# Side-chain replacements in a minibinder against ribosomal protein L32p

The target was ribosomal protein L32p from Acetivibrio, or possibly one domain of it: MRIDISNILKHNGASLKLDFSEPIRVNDFIAEDFDFDQPVSFKGTLVNAGGIVKLDGELWAEYRAKCSRCLGDIESKMHIAVKEDFIEEGSDKAEEDFYTYQGKFLELDKVIIDNIILNLPVKQVCDETCKGYCPKCGVDLNNNECKCINEDIDPRMEVFKKFFSEN

The starting design was an 85-residue minibinder: VPRHELVVFSFDVEDVRFIAIRRKNRARLLQLPGRPPPANTITLEELRRRVAAGDGFTAEELEELAREAGASPETVEALRRALRR

Computed backbone of the complex, before any changes:
Amino acid sequence: MRIDISNILKHNGASLKLDFSEPIRVNDFIAEDFDFDQPVSFKGTLVNAGGIVKLDGELWAEYRAKCSRCLGDIESKMHIAVKEDFIEEGSDKAEEDFYTYQGKFLELDKVIIDNIILNLPVKQVCDETCKGYCPKCGVDLNNNECKCINEDIDPRMEVFKKFFSEN
Amino acid sequence: VPRHELVVFSFDVEDVRFIAIRRKNRARLLQLPGRPPPANTITLEELRRRVAAGDGFTAEELEELAREAGASPETVEALRRALRR
């Protein structure tokens, strides 16, 4: 998403409202496990603050993932507050956490993707009561039974998980 | 690494897949199901070398992020041992 910021660069304190919905392509390492096949929505403002262009807004995204316990498909939603600063590329006034813009254009794709990735839930579960899969044969225990669980699982130890210490 | 760059390590601790992600002072560790590992997965020895070189994460940070992600105490200890070598 390229934003023409030429008009707000003319005056300190000038602002531009943003309200858009756009498809995204996340990094390959995320795309393997999280499917963002719906457009993301963003609403916010860009403000020129003495040559630093400040973004303040909100991001909405939807994605599909696999349940960490049973490997079933789930859908999830994200709502993220986004506050980021941009300075002109090559400026000697850059601070550690600034993004950059080039000439009259500001690229939002990287900012949107970074904020999505940094706000992904650490685990995905379909339900708090999810029974998971059998570690021996891999069946979904929410919809199936297997004899592995009844005959071979030590309740105190998950033998198949190879813990450091048996006890 | 430029300040605005996302630092990403994908690695396995035994049968548990992790993706560690950092930008600036924000860090996250995802615990992921399934197999096989992504082609860009690094070994625990390579992760240790990166951490020892100050690249992206400290050992203590990765251990705490793993606990916050709900990794078992055994998995966190495996990670700790791998990072201390």

The binder laid three strands across a largely hydrophobic site formed by the target's helical residues Phe29, Ile117 and Leu118 and loop residues Phe34, Leu120 and Val122. Around these lay the target's acidic Glu32, Asp33, Glu84, Asp97 and Asp114, several of them paired with basic binder side chains.

Every structure and outcome here came from computational prediction, and none was measured. Each mutant was compared with the parent, meaning the best design up to that point.

## p.Arg3Met

Arg3, in the binder's N-terminal loop, only grazed the target from Ala94 to Asp97. The prediction for p.Arg3Met was a worse binder, and the parent stayed. Methionine packed against target Glu96, while binder Arg28 lost its contact with target Val122. A positive charge probably suited this acidic stretch better, even without a fixed partner.

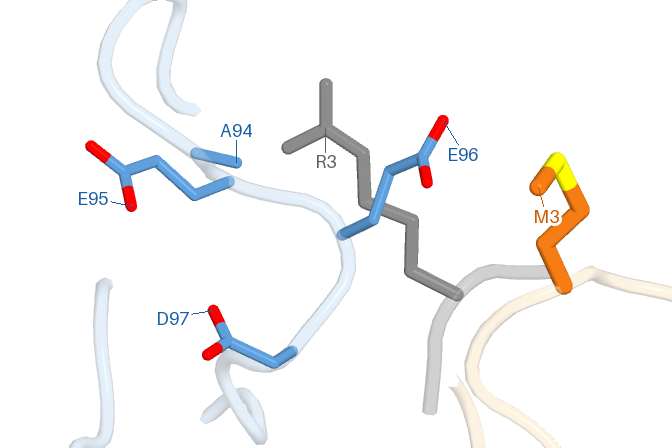
The p.Arg3Met replacement beside target Ala94 to Asp97, with the old side chain gray, the new one orange and target residues blue. Here and below, any dashes link polar atoms that lie close in one sampled model; the text counts only contacts that most of the models share.

## p.Glu14Gly

Glu14 sat in a binder loop and had no steady contact with the target. After p.Glu14Gly, the binder was predicted to hold on more loosely than the parent, which was kept. Glycine made no steady contact either, but binder Arg28 and Leu32 lost their packing on target Val122 and Phe34, respectively. The effect was presumably indirect, perhaps through a more flexible loop.

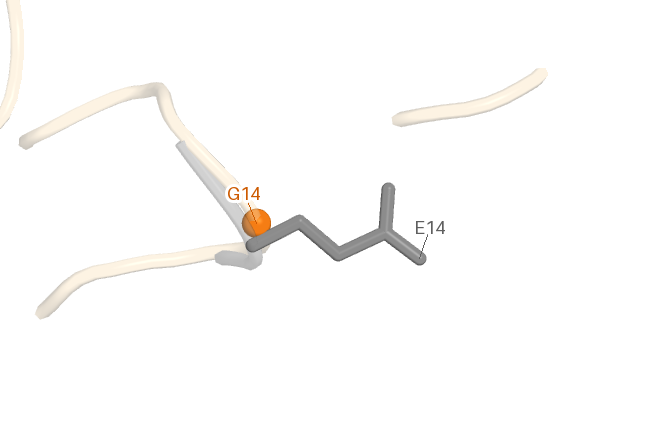
The p.Glu14Gly replacement, with the old binder laid onto the new pose and no target residue near enough to draw.

## p.Pro33Met

Pro33, in the binder's third strand, packed against target Ser68. Predicted binding by the p.Pro33Met mutant trailed far behind that of the parent, and it was dropped. The complex could not be modelled with confidence, so the new contacts were unknown. Proline's compact ring may have fixed the backbone in a way that a long, flexible methionine could not.

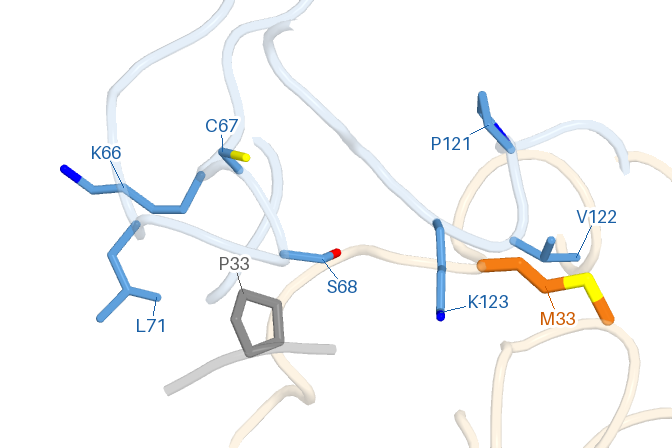
The p.Pro33Met mutant laid onto the parent's pose, near target Lys66 to Ser68, Leu71 and Pro121 to Lys123.

## p.Arg17Leu

Arg17, in the binder's second strand, formed a salt bridge with target Asp33. The p.Arg17Leu replacement left predicted binding about unchanged and was not adopted. Leucine found no steady partner, and binder Val8 and Ile19 came away from target Phe29. The salt bridge seemed dispensable, perhaps because pairing charges in water yields little net gain.

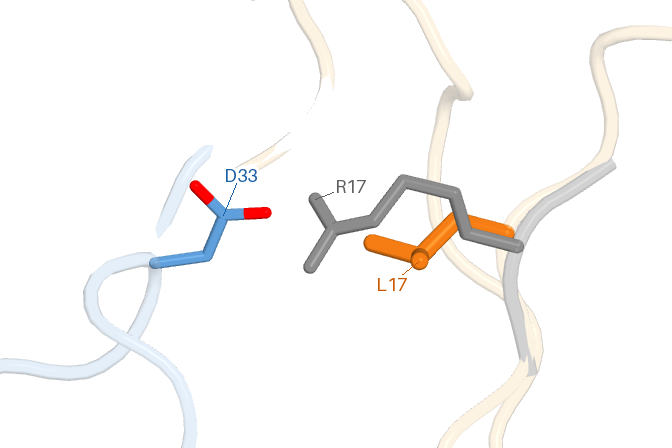
The p.Arg17Leu replacement beside target Asp33.

## p.Gln31Ile

Gln31, in the binder's third strand, made a backbone-to-backbone hydrogen bond with target Val122 and packed on target Lys123. The prediction for p.Gln31Ile was a better binder, and this mutant became the parent.

Isoleucine kept the backbone bond and packed against target Phe164. Being β-branched and hydrophobic, it probably both steadied the strand and suited the aromatic ring. The first strand also gained contacts, with binder Val8 reaching target Asn27 and Ile30, and binder Phe9 reaching target Phe29. Some others went, including the hydrogen bond from binder Arg26 to target Asn115.

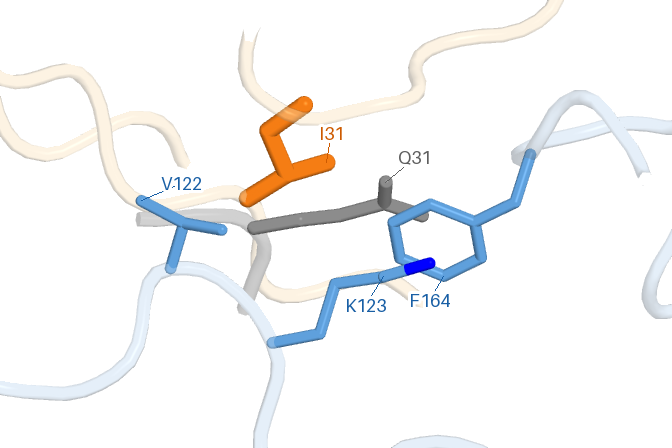
The p.Gln31Ile replacement with target Val122, Lys123 and Phe164.

## p.Ile19Trp

In the new parent, Ile19 of the binder's second strand packed on target Ile30. After p.Ile19Trp, the modelled binder held on far more loosely than the parent, which stayed. Tryptophan still touched Ile30 and added packing and a hydrogen bond with target Asp33, but binder Val8 lost target Asn27, Phe29 and Ile30. The bulky indole probably made its own contacts at the expense of the neighbouring strand's.

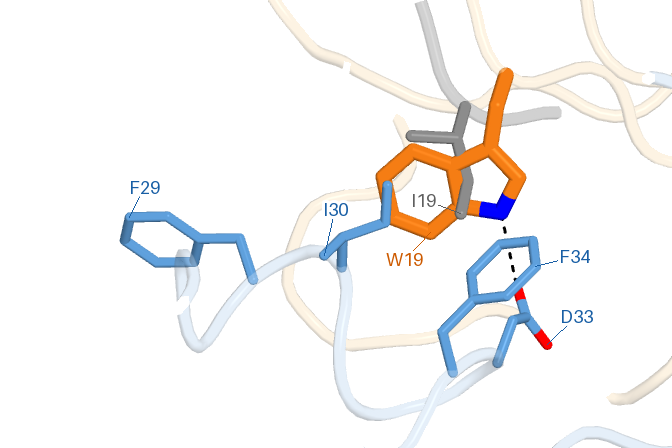
The p.Ile19Trp replacement among target Phe29, Ile30, Asp33 and Phe34.

## p.Val8Leu

Val8, in the binder's first strand, rested against target Asn27, Phe29 and Ile30. Computed binding by the p.Val8Leu mutant fell far short of the parent's, and it was set aside. No reliable arrangement of the complex emerged. Leucine is just one carbon larger but branches farther from the backbone, so the position may have required valine's shape as well as its hydrophobicity.

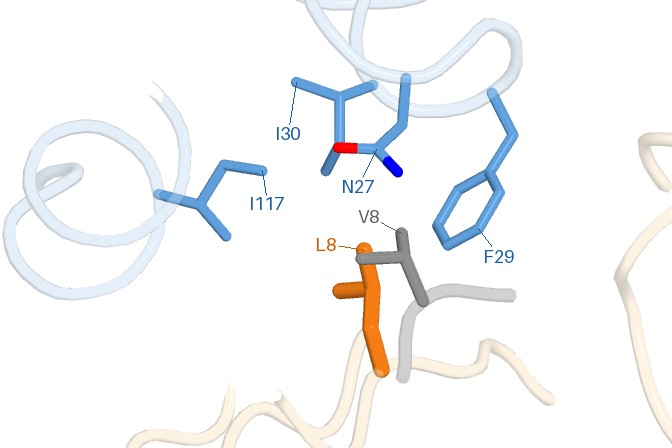
The p.Val8Leu replacement with target Asn27, Phe29, Ile30 and Ile117.

## p.Val8Pro

This mutant changed the same binder valine, which touched target Asn27, Phe29 and Ile30. The p.Val8Pro replacement greatly weakened predicted binding, and valine was retained. Proline kept only the Phe29 contact, and binder Leu6 lost target Asp114, Ile117 and Leu118. Lacking an amide hydrogen, proline probably distorted the strand. Together, the two mutants suggested a need for a small, β-branched, strand-forming residue.

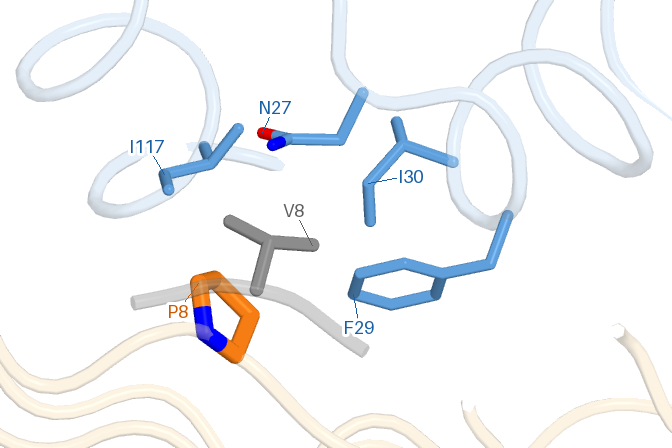
The p.Val8Pro replacement with target Asn27, Phe29, Ile30 and Ile117.

## p.Arg28His

Arg28, in the binder's third strand, hydrogen-bonded to the backbone of target Leu118 and Leu120. The prediction for p.Arg28His was a much worse binder, so the parent stood. Histidine packed on Leu118 and kept only the bond to Leu120, while binder Val8 and Phe9 lost contacts around target Phe29. Arginine's reach and positive charge probably suited the backbone carbonyls at the end of this target helix better than a short ring did.

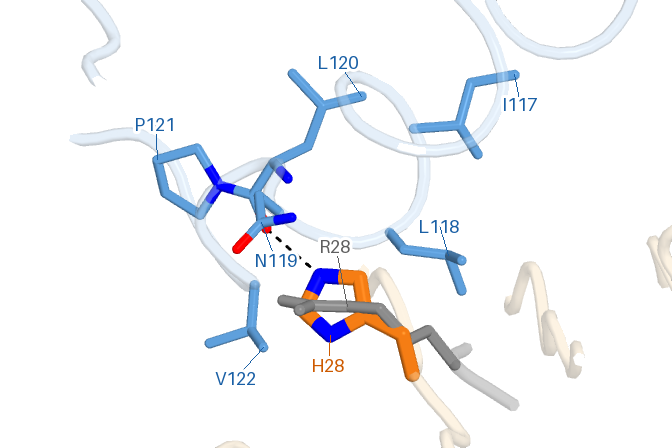
The p.Arg28His replacement beside target Ile117 to Val122.

## p.Ile31Gly

Binder Ile31 paired its backbone with target Val122 and packed on target Phe164. After p.Ile31Gly, the binder was expected to hold on far more loosely than the parent, and isoleucine stayed. Glycine merely brushed target Val122 and Phe163, losing both the packing and the backbone bond. Since glutamine and isoleucine had each supported that bond, glycine's flexibility probably loosened the strand.

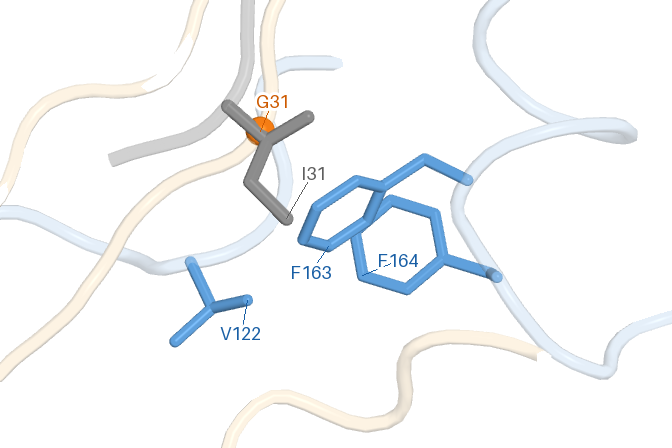
The p.Ile31Gly replacement with target Val122, Phe163 and Phe164.

## p.Glu5Gln

Glu5, in the binder's N-terminal loop, formed a salt bridge with target Lys110. Predicted binding by the p.Glu5Gln mutant trailed that of the parent, which was kept. Glutamine made no steady contact, and the salt bridge between binder Arg17 and target Glu32 also disappeared. Because the two side chains are nearly the same size, the missing charge was the likely cause.

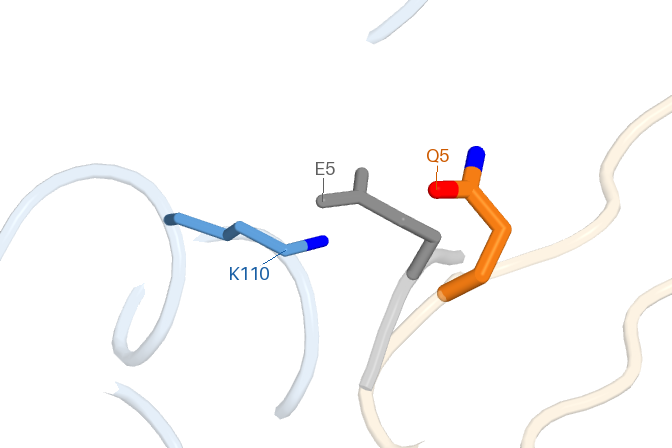
The p.Glu5Gln replacement beside target Lys110.

## p.Ile42Leu

Ile42, in a binder loop beyond the third strand, packed on target Phe29. The p.Ile42Leu replacement sharply weakened modelled binding and was not carried forward. Leucine had no steady target contact, and binder Val8 and Phe9 lost contacts in the same patch, although binder Ile19 regained Phe29. Moving a single methyl branch apparently upset the cluster around that ring.

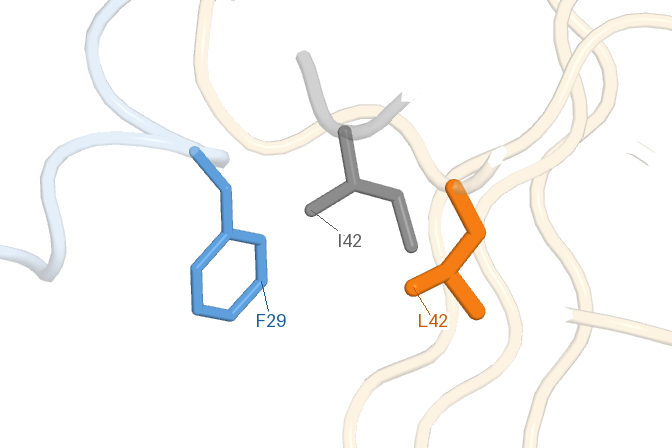
The p.Ile42Leu replacement beside target Phe29.

## p.Arg28Tyr

This mutant returned to binder Arg28 and its hydrogen bonds to the backbone of target Leu118 and Leu120. The prediction for p.Arg28Tyr was a worse binder, and arginine stayed. Tyrosine packed on Leu118 and was modelled hydrogen-bonding to the target backbone from Ile117 to Leu120, but binder Ile31 lost its backbone bond with target Val122. Tyrosine's reach may have made it less costly than histidine, yet neither ring offered arginine's flexibility and full charge.

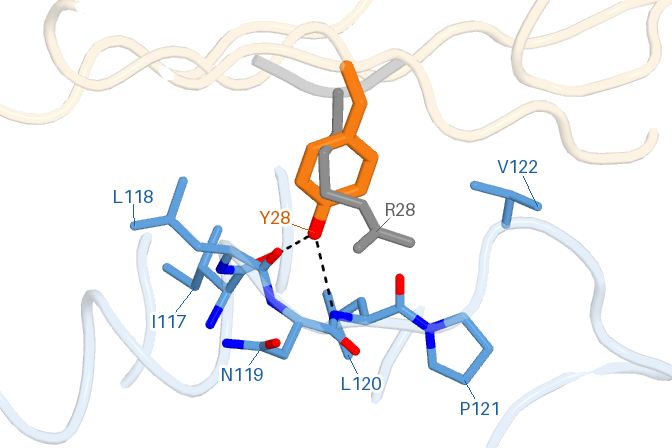
The p.Arg28Tyr replacement beside target Ile117 to Val122.

## p.Pro36Arg

Pro36, in the loop following the binder's third strand, had no steady target contact. After p.Pro36Arg, the binder was predicted to hold on more tightly than the parent, and this mutant took its place.

Arginine formed a salt bridge with target Asp33. Elsewhere, binder Arg3 gained a salt bridge with target Glu96, and binder Ala39 packed on target Glu32. A long, basic side chain probably let an unused position reach the acidic rim without crowding the strands. Since losing Arg17's bridge to the same aspartate had mattered little, a change in the loop itself may also have contributed.

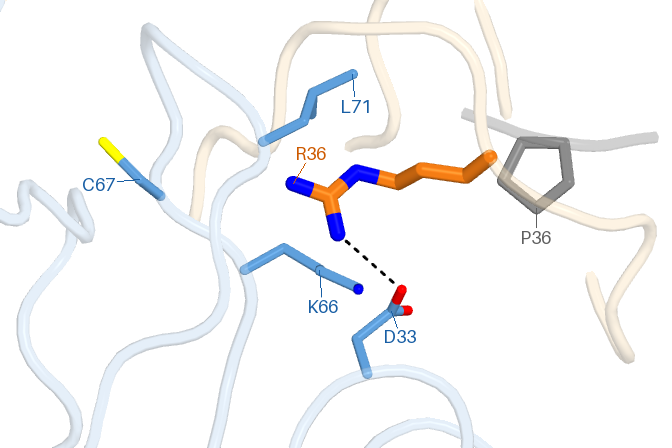
The p.Pro36Arg replacement with target Asp33, Lys66, Cys67 and Leu71.

## p.Leu30Met

Leu30, in the binder's third strand, packed against target Phe34, Leu120 and Val122. Computed binding by the p.Leu30Met mutant lagged far behind that of the parent, which was retained. Methionine kept Phe34 and Leu120 but lost Val122, and binder Val8 and Phe9 again lost contacts around target Phe29. Leucine's forked tip probably filled this hollow better than an unbranched chain.

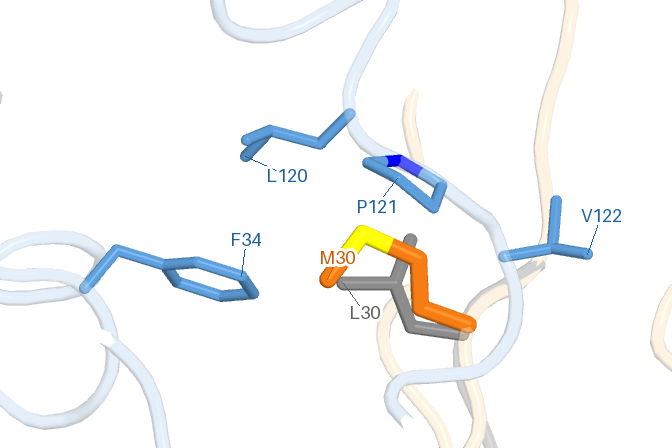
The p.Leu30Met replacement, with the old binder laid onto the new pose, near target Phe34 and Leu120 to Val122.

## The final design and what the target favored

The best design overall was p.Gln31Ile/p.Pro36Arg, predicted to bind far better than the starting design and modelled with a confident interface: VPRHELVVFSFDVEDVRFIAIRRKNRARLLILPGRRPPANTITLEELRRRVAAGDGFTAEELEELAREAGASPETVEALRRALRR

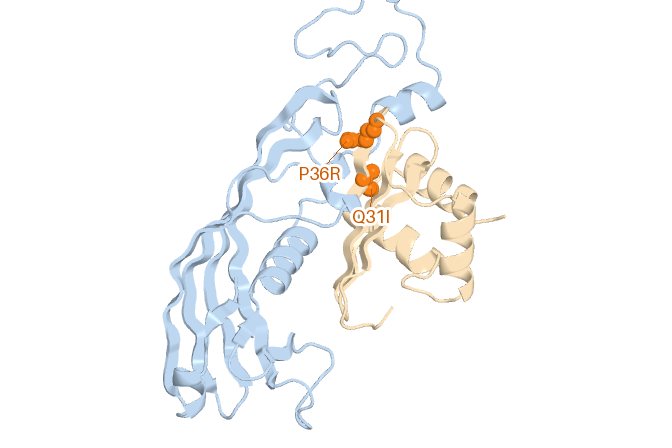
The whole final complex, with the target pale blue, the binder pale orange and the side chains that differ from the start as orange spheres.

The predictions favored closely fitted, branched hydrophobic residues in the binder's core contacts: Val8, Ile19 and Ile42 at target Phe29 and Ile30, and Leu30 among target Phe34, Leu120 and Val122. Binder position 31 did best with isoleucine, which supported backbone pairing with target Val122 and packed on target Phe164. Beside it, compact Pro33 lay against target Ser68, Phe163 and Phe164.

Around that core, the predictions favored binder Arg28 for the backbone of target Leu118 and Leu120, and complementary charges on the rim: binder Arg3 at target Glu96, binder Arg36 at target Asp33, and binder Glu5 at target Lys110. The charge at binder position 17 appeared optional.

They disfavored extra bulk or altered branching in the hydrophobic contacts, rings at binder position 28, proline at 8, and glycine at 31 or even at the non-contacting position 14. A new local contact was no guarantee of better predicted binding when the first strand's packing or the third strand's backbone pairing was lost along the way.